The starting design was an antibody Fv that sat across a helix of its target, a RelE/ParE family toxin from a type II toxin-antitoxin system of Actinomycetes. All structures and outcomes here were computed predictions, not laboratory measurements.

Target sequence: MSDAWTWHFNPDFDHVAAGLPLEVVSEVERLAEQLAVLGDTAAAAGRGSSHGDGLRTLDIFGGRGFFVYIAMDRMRMIFIVRVVWPH

Starting design: VH: QVQLVQSGAEVKKPGASVKVSCKASGYNFDDYAYNWVRQAPRQGLEWMGMILFAFDIARYAQKFKDRVTMTRDTSTSTVYMELSSLRSEDTAVYYCARRTVRPRAGNYDDYWGQGTLVTVSS VL: DIVMTQTPLSLSVTPGQPASISCRSSESLLNSKGLTLLYWYLHKPGQPPQLLIYLASNRFSGVPDRFSGSGSGTDFTLKISRVEAEDVGVYYCMQSLITPYTFGGGTKVEIK

Structure prediction before any mutation:
Amino acid sequence: MSDAWTWHFNPDFDHVAAGLPLEVVSEVERLAEQLAVLGDTAAAAGRGSSHGDGLRTLDIFGGRGFFVYIAMDRMRMIFIVRVVWPH
Amino acid sequence: QVQLVQSGAEVKKPGASVKVSCKASGYNFDDYAYNWVRQAPRQGLEWMGMILFAFDIARYAQKFKDRVTMTRDTSTSTVYMELSSLRSEDTAVYYCARRTVRPRAGNYDDYWGQGTLVTVSS
Amino acid sequence: DIVMTQTPLSLSVTPGQPASISCRSSESLLNSKGLTLLYWYLHKPGQPPQLLIYLASNRFSGVPDRFSGSGSGTDFTLKISRVEAEDVGVYYCMQSLITPYTFGGGTKVEIK
């Protein structure tokens, strides 16, 4: 079985991304792909404490929005748990 | 038109460092990741690492991890690969390649630089 | 690391005849989204590598239809239906499922 990292909306696309503009969803997905390439260092890309709840934040479109993710090392998975687009 | 133009050939002594540049033009530099691949004489292609599109963070092949640094400069649309503690077996042509970031359609390296010969000799 | 094994190491082909190159990976190259992350490159001396086939079977833009890729899982084939003089070079398979990305050892194709 591959040791490849994958990324996912958690709990699913509808809870996290439904109703967002296609370009916002696309940008989150592009960043998620790169987080999966980083793998065990993906937490370093985002802001926040990896100590506490493990949640990290990345800006999109120069800070006009952001998303929250967690990197689960044992599962080799990146979970996108929230996208904030206040426009 | 898409172009990746690399810096010129270098001759180095063992123990020195080399920094190869790869200047992009004709597209939005920040939308792509960049691979570095080398080929030693009479050898195959060898992936060295990748600098990511959205982060100033690179992923390196373990073989090079302690000796290679890959960086990018968005203001000049240029990526760099620096290899230190050079040995004769580092003599190779070094290529940069643009890698697509397409989360639902699969990625590939569609444009490559012309290559940079680095010769390491005493 | 995923090991990529190519056979044969070299081919000497009469112009107009077919050529077939095999690539085997040490692990399945199918990702969780159903894509097979296997690629074929042609490397001519003095030129950068050029992409021929992506995702096992898709021809890259501008690549002649005499090139075709097939296979799944761990076994892959590149076929050239009629070899031409411009096809001379070293062919590499490559995987991008897991870093480090790895190439096969190469197959030299030449005209006899």

Numbering is sequential along each chain. Binder residues are marked VH or VL, and unmarked residues belong to the target.

In and around CDR-H2, VH Met50, Leu52, Phe53, Phe55 and Ile57 covered a largely hydrophobic target patch that included Leu31, Gln34, Val37, Leu38 and Ala45. Salt bridges flanked it, joining VH Asp31 to Arg30, VH Arg59 to Asp40 and VH Arg104 to Glu29. Near the target's N-terminus, VL Lys33 lay against Trp7, VL Leu97 against Ala4, and VL Ile98 against Asp3 and Ala4. Each trial was compared with the parent, meaning the best design up to that point.

## Trial 1: VH A54W

The VH A54W variant seemed, in prediction, to bind far less strongly than the parent. The CDR-H2 alanine had only grazed Leu31, and with tryptophan the binder could not be placed reliably. A large, rigid ring may not have fitted beside the helix.

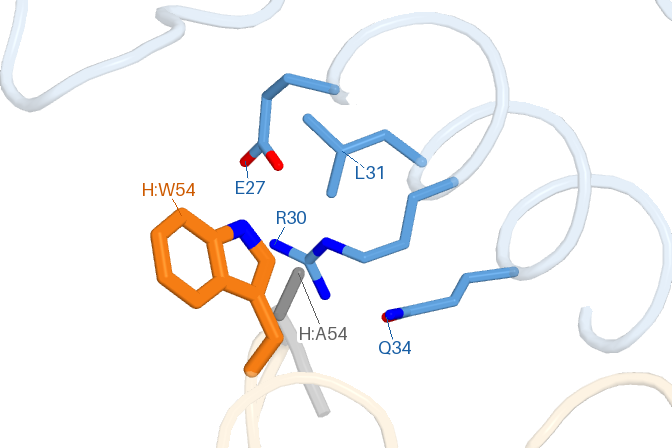
VH A54W, with the old side chain in gray, the new one in orange and target Glu27, Arg30, Leu31 and Gln34 in blue. In every panel, a dashed line is a polar contact in that particular model; a bond that most other predictions lack is treated as absent in the text.

## Trial 2: VH L52Y

With VH L52Y, predicted binding worsened sharply. The CDR-H2 leucine had nestled against Gln34, Val37 and Leu38, whereas the variant had no dependable binding position. Tyrosine was probably too large or too polar for that spot.

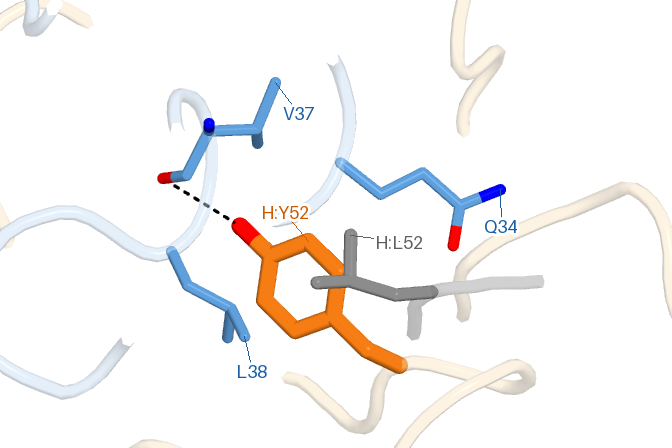
VH L52Y beside target Gln34, Val37 and Leu38.

## Trial 3: VH D31G + VH A54K

The computed affinity of VH D31G + VH A54K came out far ahead, and this variant became the parent. In CDR-H1, VH Asp31 had held Arg30 through a salt bridge and a backbone hydrogen bond, while glycine only brushed Arg30 and Gln34. Its neighbours took over: VH Phe29 met Arg30, and VH Asp30 formed a salt bridge with Arg30 and a backbone hydrogen bond to Gln34.

VH Lys54 made fuller contact with Leu31 than alanine had, plausibly through its flexible hydrocarbon stem, although VH Phe53 lost its packing against the helix. Neither edit was tried alone, so the credit belonged to the pair.

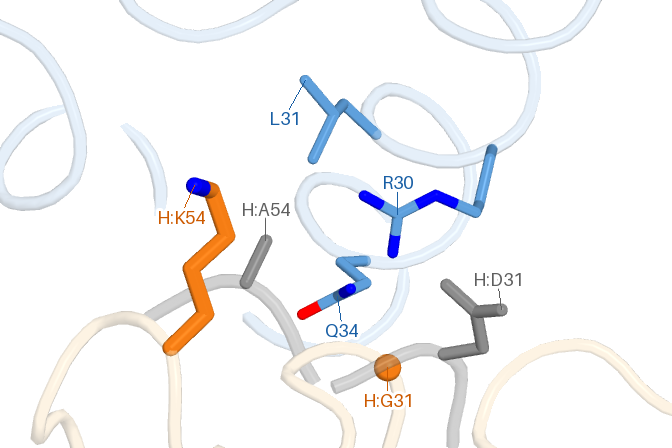
VH D31G + VH A54K with target Arg30, Leu31 and Gln34.

## Trial 4: VH L52N + VH F55Y

As modelled, VH L52N + VH F55Y appeared to bind much more weakly than the parent. VH Leu52 had touched Gln34, Val37 and Leu38, and VH Phe55 had touched Gln34, Leu38, Ala45 and Leu58. No trustworthy arrangement emerged for the variant. Added polarity over a hydrophobic patch was a likely cause, though each edit's share was unclear.

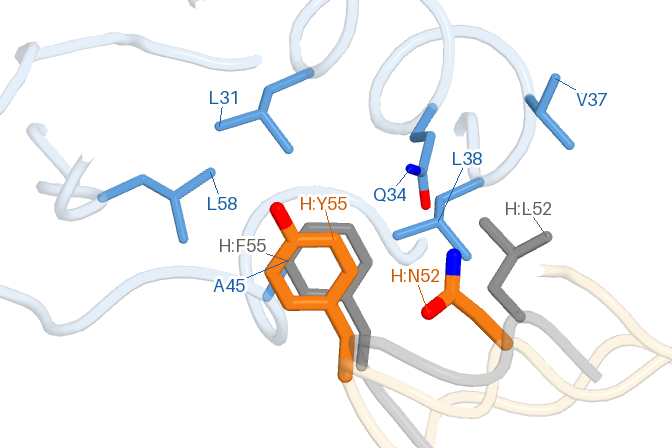
VH L52N + VH F55Y laid onto the parent's pose, with target Leu31, Gln34, Val37, Leu38, Ala45 and Leu58.

## Trial 5: VH G31R + VL I98V

For VH G31R + VL I98V, predicted binding held about level, and the parent stayed. The new arginine leaned against Arg30, adding contact but bringing two positive charges together. Arg30 lost its contact with VH Phe29 and traded its salt bridge with VH Asp30 for a backbone hydrogen bond. In CDR-L3, valine kept isoleucine's contacts with Asp3 and Ala4. Gains and losses may have cancelled, and glycine did not appear essential at VH position 31.

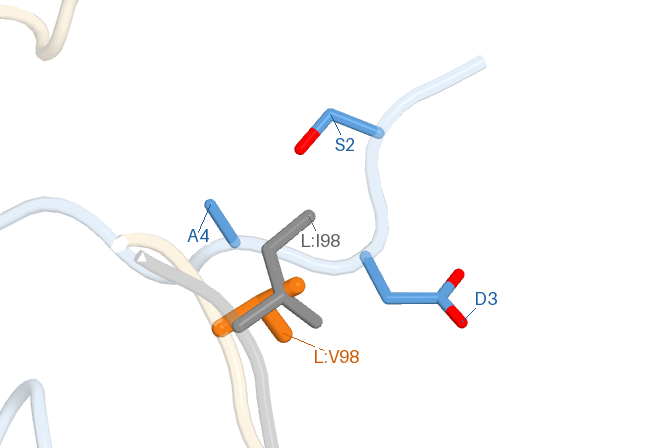
VL I98V with target Ser2, Asp3 and Ala4.

## Trial 6: VH A105S

The modelled affinity of VH A105S came out ahead of the parent's, and the edit was carried forward. Neither residue at this CDR-H3 position touched the target consistently, but nearby VH Arg102 gained contact with Val37. Serine may have acted indirectly, by influencing the loop's shape.

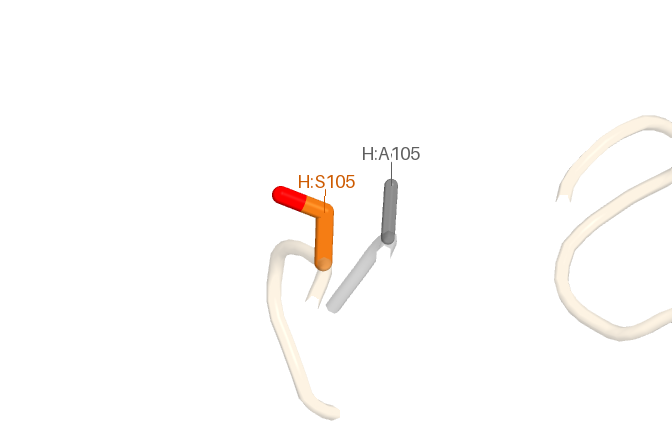
VH A105S, with no target residue near enough to draw.

## Trial 7: VL S32D

The VL S32D variant was predicted to bind more strongly than the parent, and replaced it. Serine and aspartate both rested against Thr6 from this CDR-L1 position. The added negative charge formed no salt bridge with the target, and the contacts did not explain the gain.

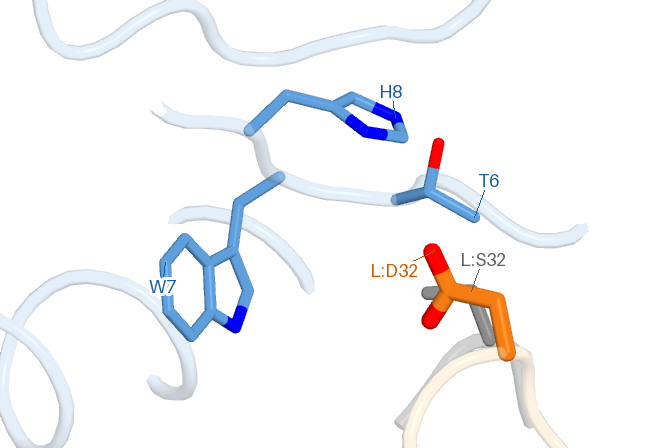
VL S32D beside target Thr6, Trp7 and His8.

## Trial 8: VH Y34F

After VH Y34F, computed binding was about unchanged, and the edit was not kept. Neither ring made lasting contact with the target from this CDR-H1 position, so the hydroxyl probably mattered little. Elsewhere, VH Leu52 and VH Val101 picked up Val37, while VH Phe29 let go of Arg30.

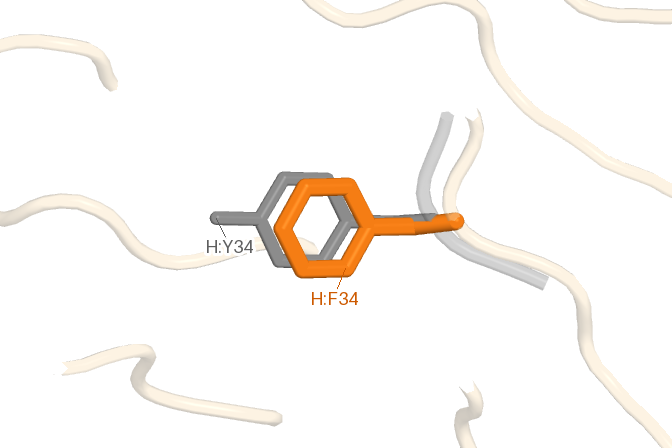
VH Y34F, with no target residue in drawing range.

## Trial 9: VH N107R

The expected affinity of VH N107R fell behind the parent's. Neither side chain at this CDR-H3 position engaged the target steadily, yet the binder shifted. VH Tyr27 and VH Asn28 reached Phe61, while Arg30 lost VH Phe29 and its salt bridge with VH Asp30, and VH Ile57 left Ala44. The longer, charged side chain may have disturbed how the loops were seated.

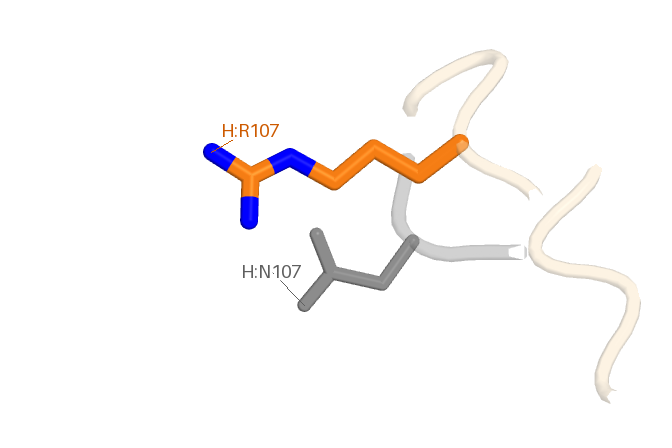
VH N107R, with the parent laid onto the new pose and no target residue close enough to draw.

## Trial 10: VL L37Y

In the prediction, VL L37Y seemed to bind less strongly than the parent. The CDR-L1 leucine had no regular target partner, and tyrosine added a hydrogen bond to Glu33. However, VH Arg102 lost its salt bridge to that same glutamate and its packing against Glu33 and Val37. Tyrosine may have displaced a more useful partner, a loss that new contacts from VH Val101 and VH Pro103 apparently did not offset.

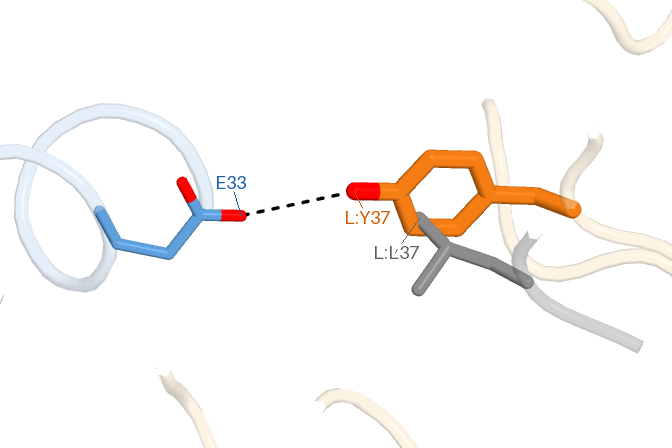
VL L37Y with target Glu33.

## Trial 11: VL K33F

With VL K33F, modelled binding worsened greatly. The CDR-L1 lysine had both lain along Trp7 and hydrogen-bonded to its backbone. Phenylalanine kept the packing, but its side chain cannot donate a hydrogen bond. That bond, or the positive charge, was probably worth more than a second aromatic ring.

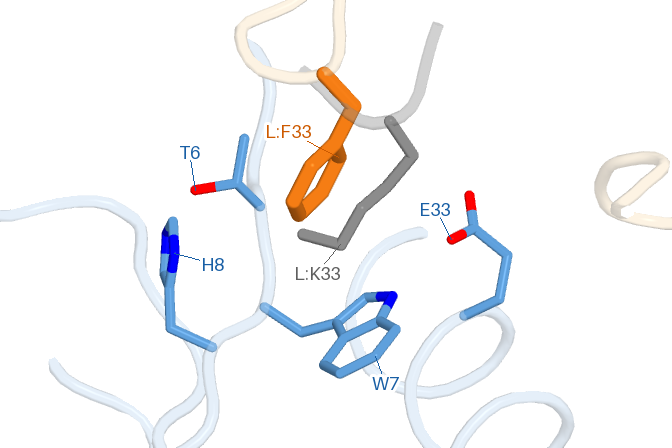
VL K33F with target Thr6, Trp7, His8 and Glu33.

## Trial 12: VL I98V

The predicted affinity of VL I98V alone came out about even with the parent's, and isoleucine stayed. As in trial 5, valine still reached Asp3 and Ala4, suggesting that isoleucine's extra carbon added little. Val37 gained contact with VH Leu52 and lost it with VH Arg102.

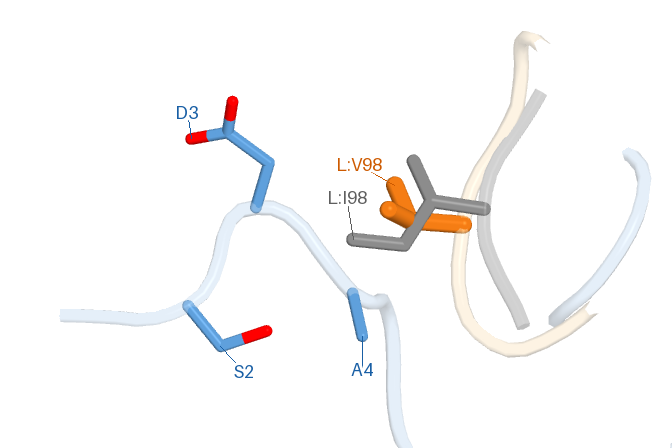
VL I98V beside target Ser2, Asp3 and Ala4.

## Trial 13: VH F55Y + VH R102S

The VH F55Y + VH R102S variant was computed to bind far less strongly than the parent. Tyrosine kept most of phenylalanine's contacts and hydrogen-bonded to Gln34, but lost Leu58. Serine scarcely reached Glu33, giving up arginine's salt bridge there and its packing against Glu33 and Val37. The bridge from VH Arg59 to Asp40 also disappeared. Both variants containing VH F55Y fared badly, but each had a second edit that could have been responsible.

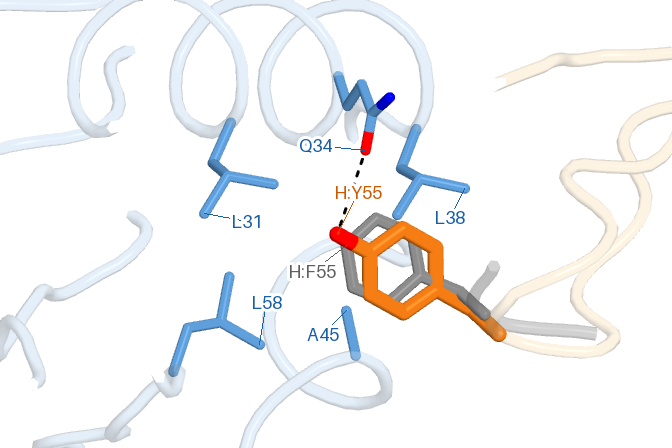
VH F55Y with target Leu31, Gln34, Leu38, Ala45 and Leu58.

## Trial 14: VH L52V

For VH L52V, predicted binding dropped steeply. Leucine had spanned Gln34 and Leu38 in the parent, while the shorter valine reached only Leu38. Among other changes, VH Asp30 came near the like-charged Glu27 and VH Phe29 left Arg30. Together with the tyrosine and asparagine variants, this suggested that the site needed leucine's shape as well as its hydrophobicity.

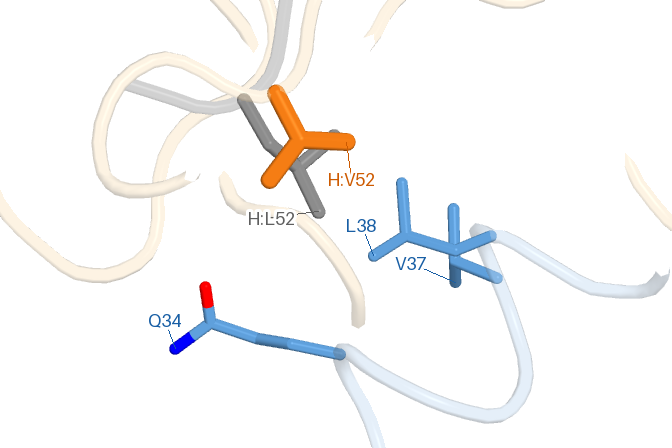
VH L52V beside target Gln34, Val37 and Leu38.

## Trial 15: VH D30Q + VH M50W

The modelled affinity of VH D30Q + VH M50W came out far behind the parent's. Neutral glutamine kept neither the aspartate's salt bridge to Arg30 nor its backbone hydrogen bond to Gln34. Tryptophan touched Val37 as methionine had, but the binder moved, taking VH Leu52 off Leu38 and VH Ile57 off Ala44 and Ala45. Lost charge, added bulk or both could have caused this.

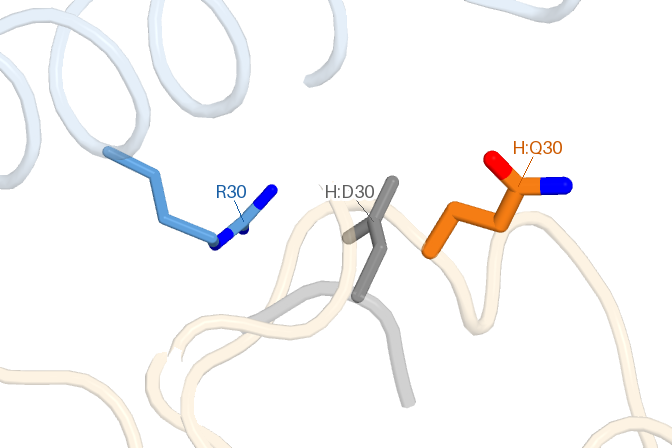
VH D30Q with target Arg30.

## The final design and what the target wants

The best design came from trial 7 and carried VH D31G + VH A54K + VH A105S + VL S32D. It was predicted to bind far better than the start, with a confidently modelled interface.

Final design: VH: QVQLVQSGAEVKKPGASVKVSCKASGYNFDGYAYNWVRQAPRQGLEWMGMILFKFDIARYAQKFKDRVTMTRDTSTSTVYMELSSLRSEDTAVYYCARRTVRPRSGNYDDYWGQGTLVTVSS VL: DIVMTQTPLSLSVTPGQPASISCRSSESLLNDKGLTLLYWYLHKPGQPPQLLIYLASNRFSGVPDRFSGSGSGTDFTLKISRVEAEDVGVYYCMQSLITPYTFGGGTKVEIK

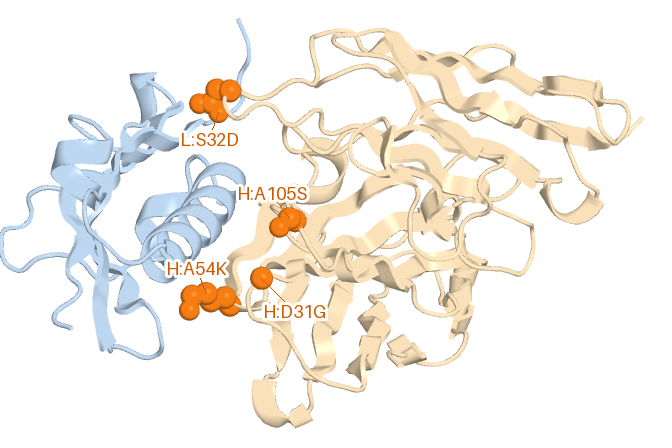
The whole final complex, with the target in pale blue, the binder in pale orange and side chains that differ from the start as orange spheres.

The predictions favored a hydrophobic centre over Val37, Leu38 and Ala45, built from VH Met50, Leu52, Phe55 and Ile57, with the clearest evidence for the leucine. Around it they favored complementary charges: VH Asp30 for Arg30, VH Arg59 for Asp40, and VH Arg102 and VH Arg104 for the acidic patch of Glu29 and Glu33. At Trp7 they preferred VL Lys33, which could both pack and donate a hydrogen bond. They also favored VH Gly31 together with VH Lys54 and, for less clear reasons, VH Ser105 and VL Asp32.

Conservative edits at VH Tyr34 and VL Ile98 made little predicted difference. The predictions argued against resizing VH Leu52, putting tryptophan at VH position 54 or arginine at VH position 107, and trading the existing polar contacts at Trp7 or Glu33 for aromatic side chains.